# Designing a minibinder for a C_GCAxxG_C_C family protein

The target is a C_GCAxxG_C_C family protein from a Clostridiales bacterium.

Target sequence: MNNVGKDVAMEVCCKYFEKDYNCCETVLLAFSELLGMESDIIPRIATPFGGGIHQRRHMCGALTGAIMAIGLRYGRSTPQGDREPVSERTGRIVEKFTEKYGSANCIEVLGFTPDDLEKVKRNKQQLRANICTPLIKQVAEWLWEELE

Starting binder: SREHLSKEQLAEIERLEARINALEKRVDQAYEAMDDEDSEKSKAELRAEAKALKAEARELYDRIDEIEASN

Here is the predicted structure of the unmutated complex.
Amino acid sequence: MNNVGKDVAMEVCCKYFEKDYNCCETVLLAFSELLGMESDIIPRIATPFGGGIHQRRHMCGALTGAIMAIGLRYGRSTPQGDREPVSERTGRIVEKFTEKYGSANCIEVLGFTPDDLEKVKRNKQQLRANICTPLIKQVAEWLWEELE
Amino acid sequence: SREHLSKEQLAEIERLEARINALEKRVDQAYEAMDDEDSEKSKAELRAEAKALKAEARELYDRIDEIEASN
């Protein structure tokens, strides 16, 4: 297993997250660079996924960013294209994520309920540092393994 | 906002934030233990432990909100 490549991927993600990119922007931007697939639409297409889709704390941005990165490498351009590489890799990452964290949703991952949205907003920076950063590192590791 | 809080209130928030940091570090440790084949605890037990630690931290976030909402 190539631990040097995983460590670089985690480090690039942390650098973008520390620059205040959201979780989805962070993962997609980092992996677009690592794959050599930069584009002027990246990270722009990821922006609305921040805060669990527009701060609603639905699906985790790190997970949606990873799914988009899988699409960069293995996505199809036409309906006749092969879906299996995307489906398999997406399935594995979603399964690992939900098994480890108990939910794909930002609100539950942060340890809150939907009634707590304002509390999450007020404590955003602490939650980013304590919960989201380690989670982004874990997602980056899984994503690296899927994209190698 | 914290701009109208007393020095004593800011110190209490700092203590609560330190306790939250410790709890959330333990959350990460529980998740890391899920990947450890030598762990005495099952993955389900570790996930439940992480959930309980997050719930405990949530109560401390509640206390911070209460302090920030006071005059």

All structures and binding effects here are predicted rather than measured, and may be mistaken.

## Candidate 1

With E to R at position 24 and R to Y at position 47, is the binder predicted to be tighter or looser than the starting design?

Far looser, so the starting design remains the incumbent, the best so far. Its E24, on helix 1, hydrogen-bonds to target N130 and rests against I131, while its R47, on helix 2, bonds to the backbone of target E99. The candidate cannot be placed reliably on the target, so its contacts cannot explain the loss.

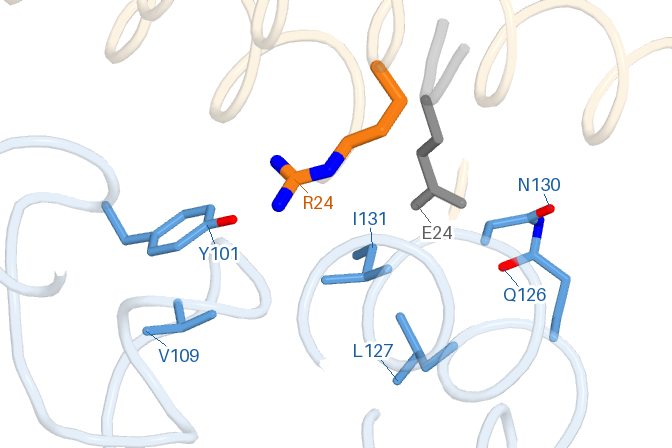
E to R at position 24, with the old side chain gray, the new one orange, and target residues including Q126, N130 and I131 blue. These views use one predicted model apiece and draw its polar contacts as dashes; the text goes by what most predictions agree on, which may be fewer bonds.

## Candidate 2

Are E to W at position 24 and R to L at position 58 expected to increase affinity?

No; little change is expected, and the incumbent stays. Binder W24 lies against target N130 and I131 without the former hydrogen bond. On helix 2, L58 gives up arginine's bond to the target's G111 backbone but touches K119, N123 and L127 as well as F112. The binder shifts, and its N21 loses its hydrogen bonds. Added packing may roughly offset the lost polar contacts.

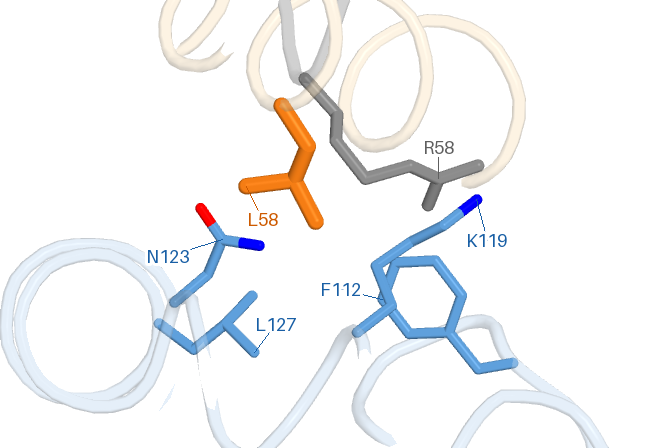
R to L at position 58, with the old binder laid onto the new pose, beside target F112, K119, N123 and L127.

## Candidate 3

How do N to D at position 21 and R to K at position 58 rate for predicted binding?

Beneficial, most likely, and both pass into the new incumbent. On helix 1, D21 keeps the hydrogen bond to target N130 but drops the one to Q126. Binder K58 stays against target F112 and exchanges the G111 backbone bond for a salt bridge with D116. That pairing may outweigh the nearby positive charge of target K119, though neither mutation is tested alone.

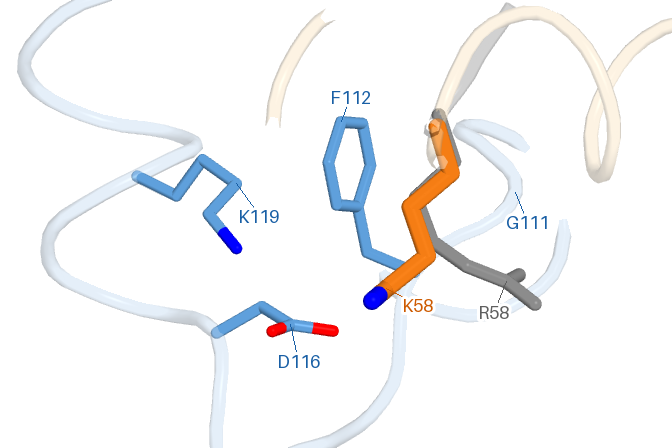
R to K at position 58, with target G111, F112, D116 and K119.

## Candidate 4

Do E to Q at position 24 and Y to F at position 31 weaken or strengthen modelled binding?

They strengthen it, and both are carried forward. Binder Q24 keeps glutamate's contacts with target N130 and I131 without the charge. Further along helix 1, F31 still lies against target K100 and Y101 and adds a backbone hydrogen bond to K100. Binder Y61 gains a bond to target Q126, while binder K43 loses its salt bridge to target E99. Less polar side chains may be easier to bury here, but the credit belongs to the pair.

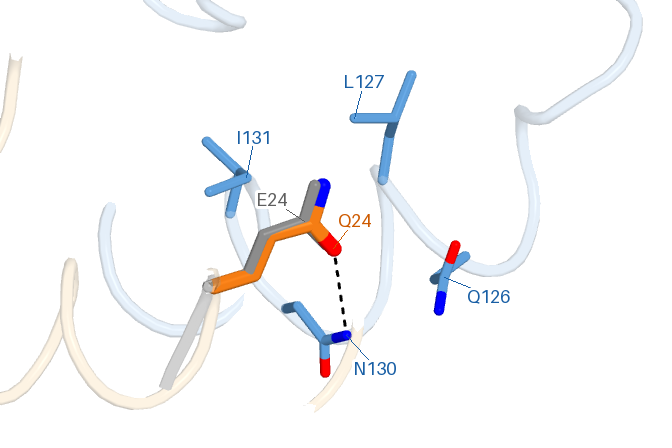
E to Q at position 24, with target Q126, L127, N130 and I131.

## Candidate 5

Relative to the incumbent, do F to R at position 31 and D to N at position 62 give tighter or looser predicted binding?

Looser, so neither is kept. Binder R31 still touches target Y101 and reaches the V109 backbone, but no longer rests on K100. On helix 2, N62 reduces the salt bridge with target K119 to a hydrogen bond. Both mutations make the binder more positive near target lysines, a plausible cost despite new salt bridges elsewhere.

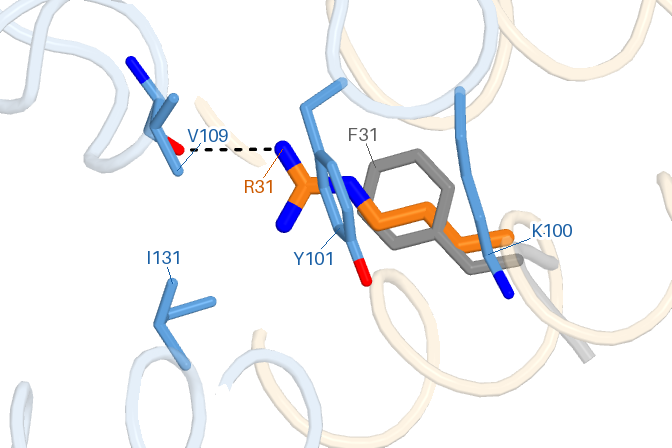
F to R at position 31, with target K100, Y101, V109 and I131.

## Candidate 6

Are K to R at position 54 and Y to R at position 61 expected to raise affinity?

No; a large decrease is expected, and the incumbent stands. On its helix 2, K54 bonds to the target's V109 backbone, and Y61 nestles against target F112, K119 and N123. The candidate has no dependable pose. Replacing a ring with a positive charge beside target K119 could be costly, but there are no new contacts to confirm this.

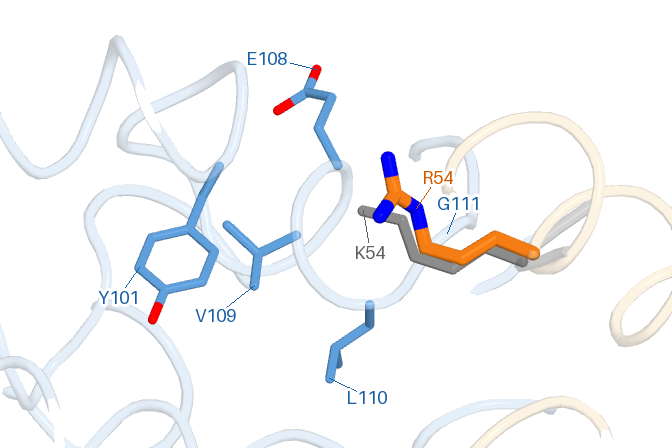
K to R at position 54, with the variant laid onto the earlier design's pose, near target E108, V109, L110 and G111.

## Candidate 7

How should D to M at position 28 and K to L at position 54 be rated for computed binding?

Most likely beneficial, and this candidate becomes the incumbent. On helix 1, D28 touches only target P134, whereas M28 also reaches I131 and L135. Binder L54 gives up lysine's bond to the target's V109 backbone and settles against L110 and G111. Both replace a charge with a hydrophobic side chain, which appears to suit these nonpolar surfaces.

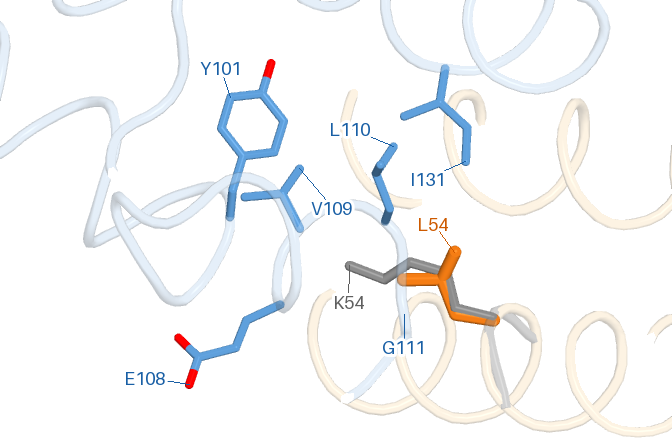
K to L at position 54, with target residues including V109, L110, G111 and I131.

## Candidate 8

Are D to Y at position 21 and F to Q at position 31 predicted to weaken or strengthen binding?

They are predicted to weaken it, and both are dropped. Binder Y21 touches target N130 without aspartate's hydrogen bond. Binder Q31 still meets target K100 and Y101, but offers a polar amide in place of a ring. Helix 1 also loses contacts from E17 and I20 to target Q126, and from M28 to target I131, suggesting a poorer fit along its length.

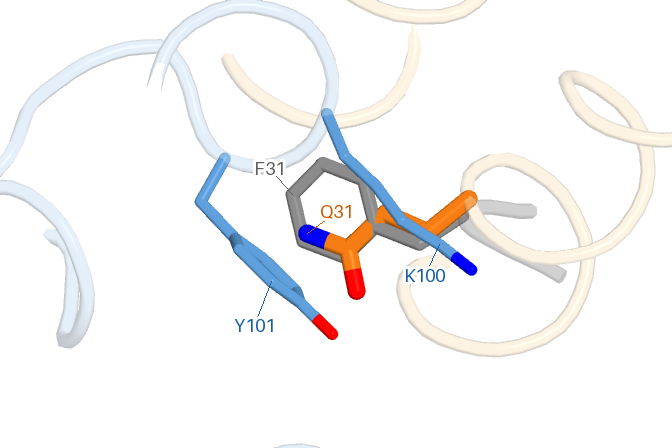
F to Q at position 31, with target K100 and Y101.

## Candidate 9

Is a candidate with M to Y at position 28 and L to K at position 54 modelled as a tighter or a looser binder?

Looser, and the incumbent holds. Binder Y28 keeps target P134 but loses I131 and L135, perhaps because a rigid ring cannot follow the surface as methionine does. Binder K54 trades packing against target L110 for a hydrogen bond to the V109 backbone.

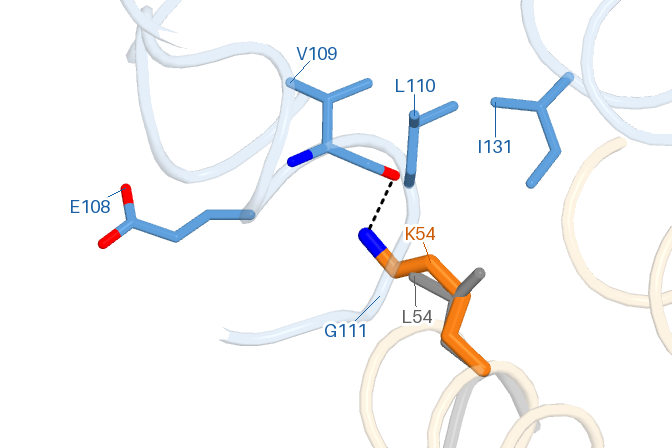
L to K at position 54, with target E108, V109, L110, G111 and I131.

## Candidate 10

Is higher affinity expected from F to Y at position 31 and L to K at position 54?

No; about the same is expected, and neither is adopted. Binder Y31 preserves the packing with target K100 and Y101. Binder K54 leaves target L110 but bonds to the E108 and V109 backbones. Since lysine seems tolerated here, position 28 probably accounts for more of the change in candidates 7 and 9.

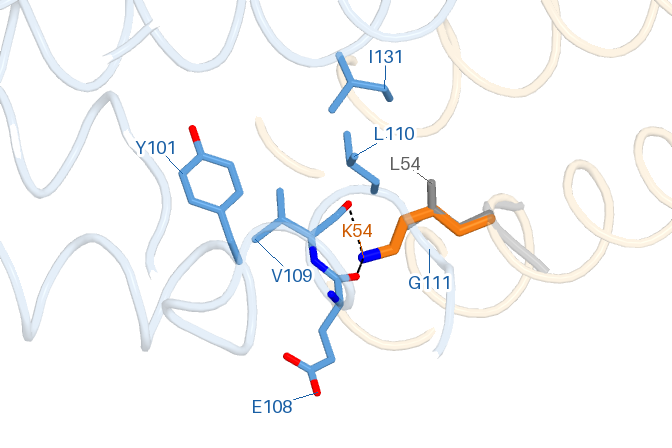
L to K at position 54, with target residues including Y101, E108, V109 and L110.

## Candidate 11

What rating do E to D at position 32 and R to H at position 47 earn for predicted binding?

Neutral, most likely, leaving the incumbent in place. On helix 1, the shorter D32 retains the salt bridge to target K100. Binder H47 loses arginine's backbone bond and salt bridge with target E99 and leans on G102 instead, which suggests that the E99 contacts are replaceable.

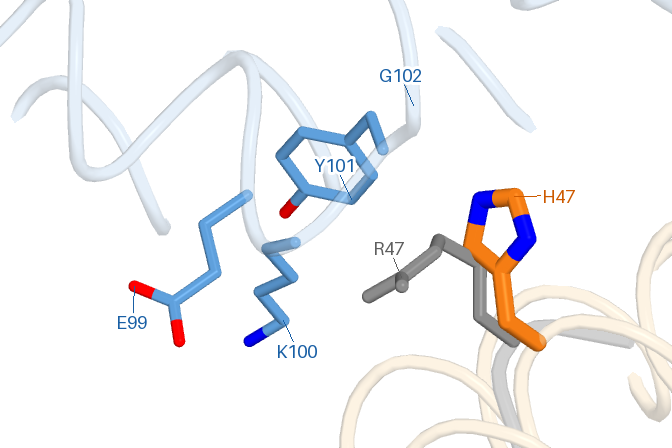
R to H at position 47, with target E99, K100, Y101 and G102.

## Candidate 12

Do E to D at position 32 and D to Q at position 65 weaken or strengthen computed binding?

Neither; it is roughly steady, and the incumbent remains. Binder D32 again pairs with target K100. Near the end of helix 2, Q65 only grazes target K119 and R122, where aspartate forms salt bridges. Those bridges seem to add little, possibly because water competes for them.

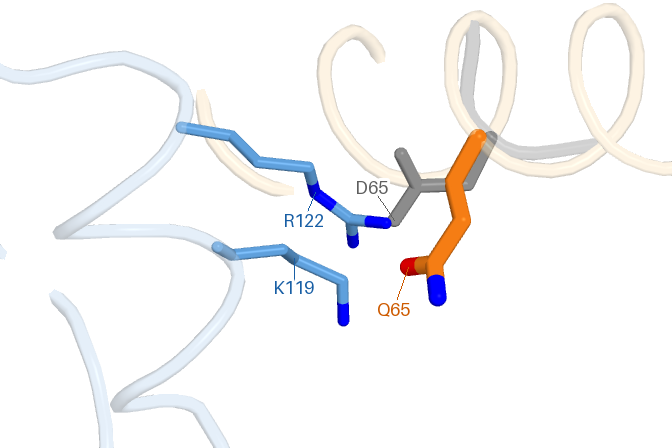
D to Q at position 65, with target K119 and R122.

## Candidate 13

Compared with the incumbent, is predicted binding tighter or looser with E to W at position 17 and D to N at position 21?

Neither; it about matches, and the mutations are not kept. On helix 1, W17 replaces a backbone hydrogen bond to target Q126 with packing, while binder N21 bonds to both Q126 and N130 of the target. Binder I20, M28 and L54 each lose some packing, so gains and losses may cancel.

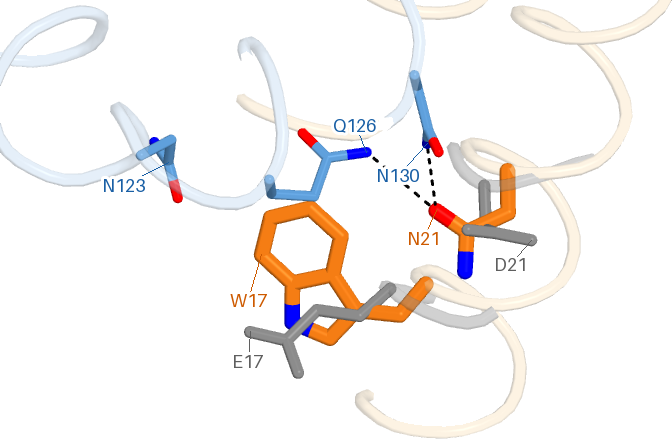
D to N at position 21 and E to W at position 17, with target N123, Q126 and N130.

## Candidate 14

Are Q to L at position 24 and Y to T at position 61 expected to improve affinity?

No; a large decrease is expected, and both are discarded. Binder L24 loses the hydrogen bond to target N130, although its packing extends to Q126 and L127. The small binder T61 scarcely reaches target F112, K119 and N123, and lacks tyrosine's bond to Q126. Losing the ring is a likely cause, but the leucine may contribute.

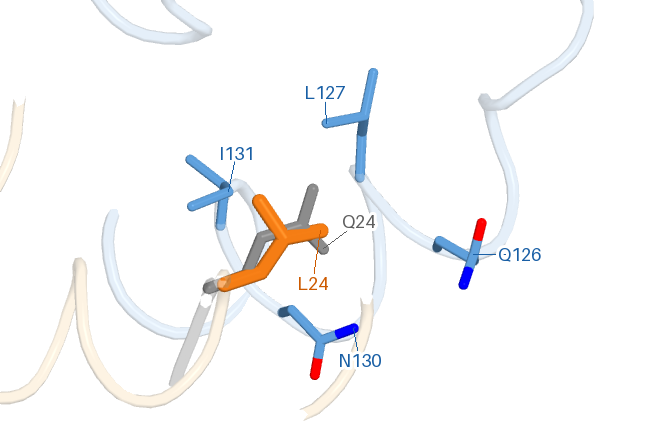
Q to L at position 24, with target Q126, L127, N130 and I131.

## Candidate 15

How do I to M at position 20 and E to K at position 32 rate for modelled binding?

Very harmful, most likely, so the incumbent stays. On helix 1, M20 touches target Q126 as isoleucine does. Binder K32 loses the salt bridge with target K100 and hardly contacts it. Because aspartate is tolerated at position 32, charge reversal is the likelier explanation, though it is not tested alone.

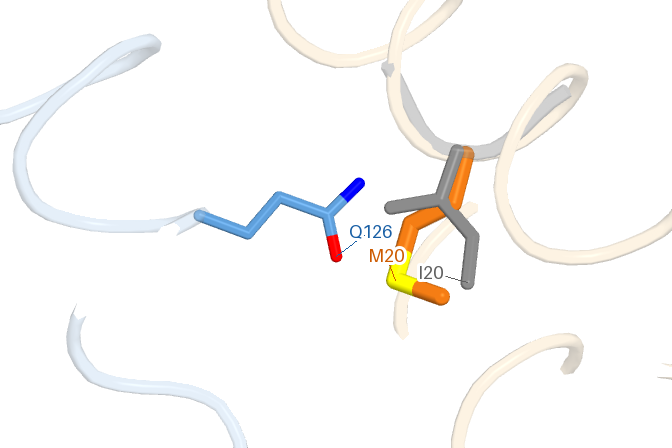
I to M at position 20, with target Q126.

## Candidate 16

Do Y to M at position 61 and D to F at position 65 weaken or strengthen predicted binding?

They weaken it, and neither goes forward. Binder M61 retains target F112 and N123 but loses the K119 packing and Q126 hydrogen bond. Binder F65 gives up the salt bridges and merely brushes target R122. Candidate 12 loses those bridges at little apparent cost, which points toward the missing tyrosine.

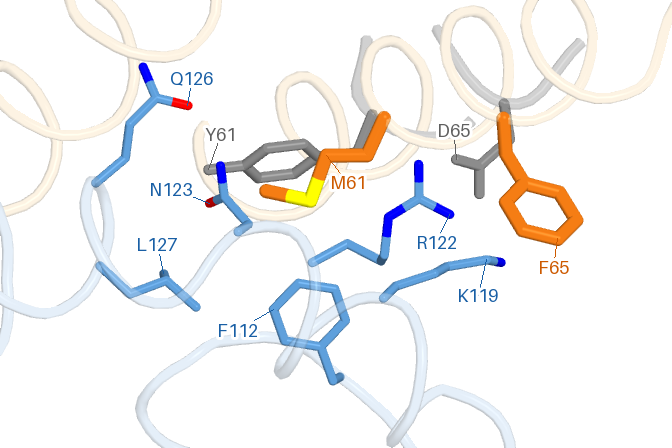
Y to M at position 61 and D to F at position 65, with target residues including F112, K119, R122 and N123.

## Candidate 17

Should F to I at position 31 and L to N at position 54 yield a tighter or a looser binder?

A looser one is predicted, so the incumbent is unchanged. Binder I31 still touches target K100 and Y101. Binder N54 keeps target G111 but loses L110, and binder M28 slips off target L135. Candidate 10 tolerates similar losses, so these alone do not explain the result; it may matter that it has a ring at 31 and backbone bonds from 54.

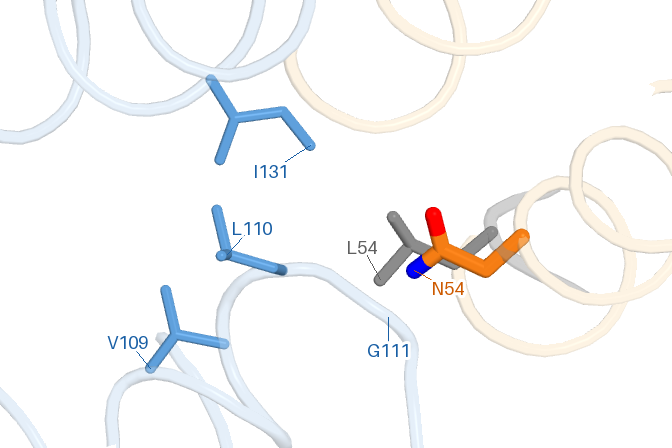
L to N at position 54, with target V109, L110, G111 and I131.

## Candidate 18

Are K to E at position 25 and R to K at position 47 expected to increase affinity?

No; no real change is expected, and neither is retained. On helix 1, K25 only skims target N130, and E25 makes no lasting contact. Binder K47 keeps the bond to the target's E99 backbone without the salt bridge, again suggesting that this bridge matters little.

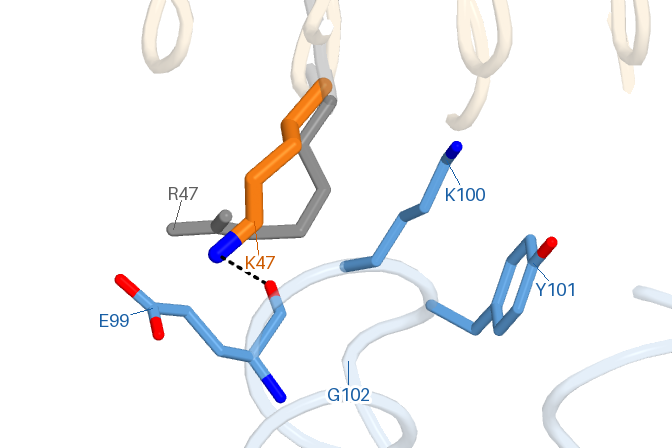
R to K at position 47, with target E99, K100, Y101 and G102.

## The final design

The best design is candidate 7, which is predicted to bind far better than the start. It carries D21 and K58 from candidate 3, Q24 and F31 from candidate 4, and its own M28 and L54. Its interface is modelled with confidence.

Final sequence: SREHLSKEQLAEIERLEARIDALQKRVMQAFEAMDDEDSEKSKAELRAEAKALLAEAKELYDRIDEIEASN

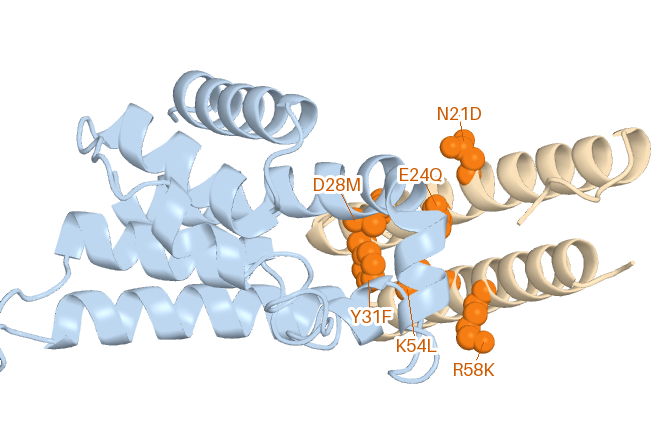
The final complex, with the target pale blue, the binder pale orange and the side chains that differ from the start as orange spheres.

## What this target wants

Since the mutations come in pairs, preferences at single positions are inferences. On binder helix 1, the predictions favor hydrogen-bonding side chains at 21 and 24, such as aspartate and glutamine, facing target N130. They also favor methionine at 28 against target I131, P134 and L135, an aromatic ring at 31 against target K100 and Y101, and an acid at 32 to pair with target K100.

On helix 2, they favor tyrosine at 61 among target F112, K119, N123 and Q126, and lysine at 58 beside target D116. Leucine or lysine serves at 54, and an acid at 62 appears to suit target K119. Positions 17, 25, 47 and 65 each accept some variation.

The predictions argue against positive charges at binder positions 31, 32 and 61, which face target lysines. They also disfavor losing the rings at 31 and 61, or putting a bulky tyrosine at 21 or 28.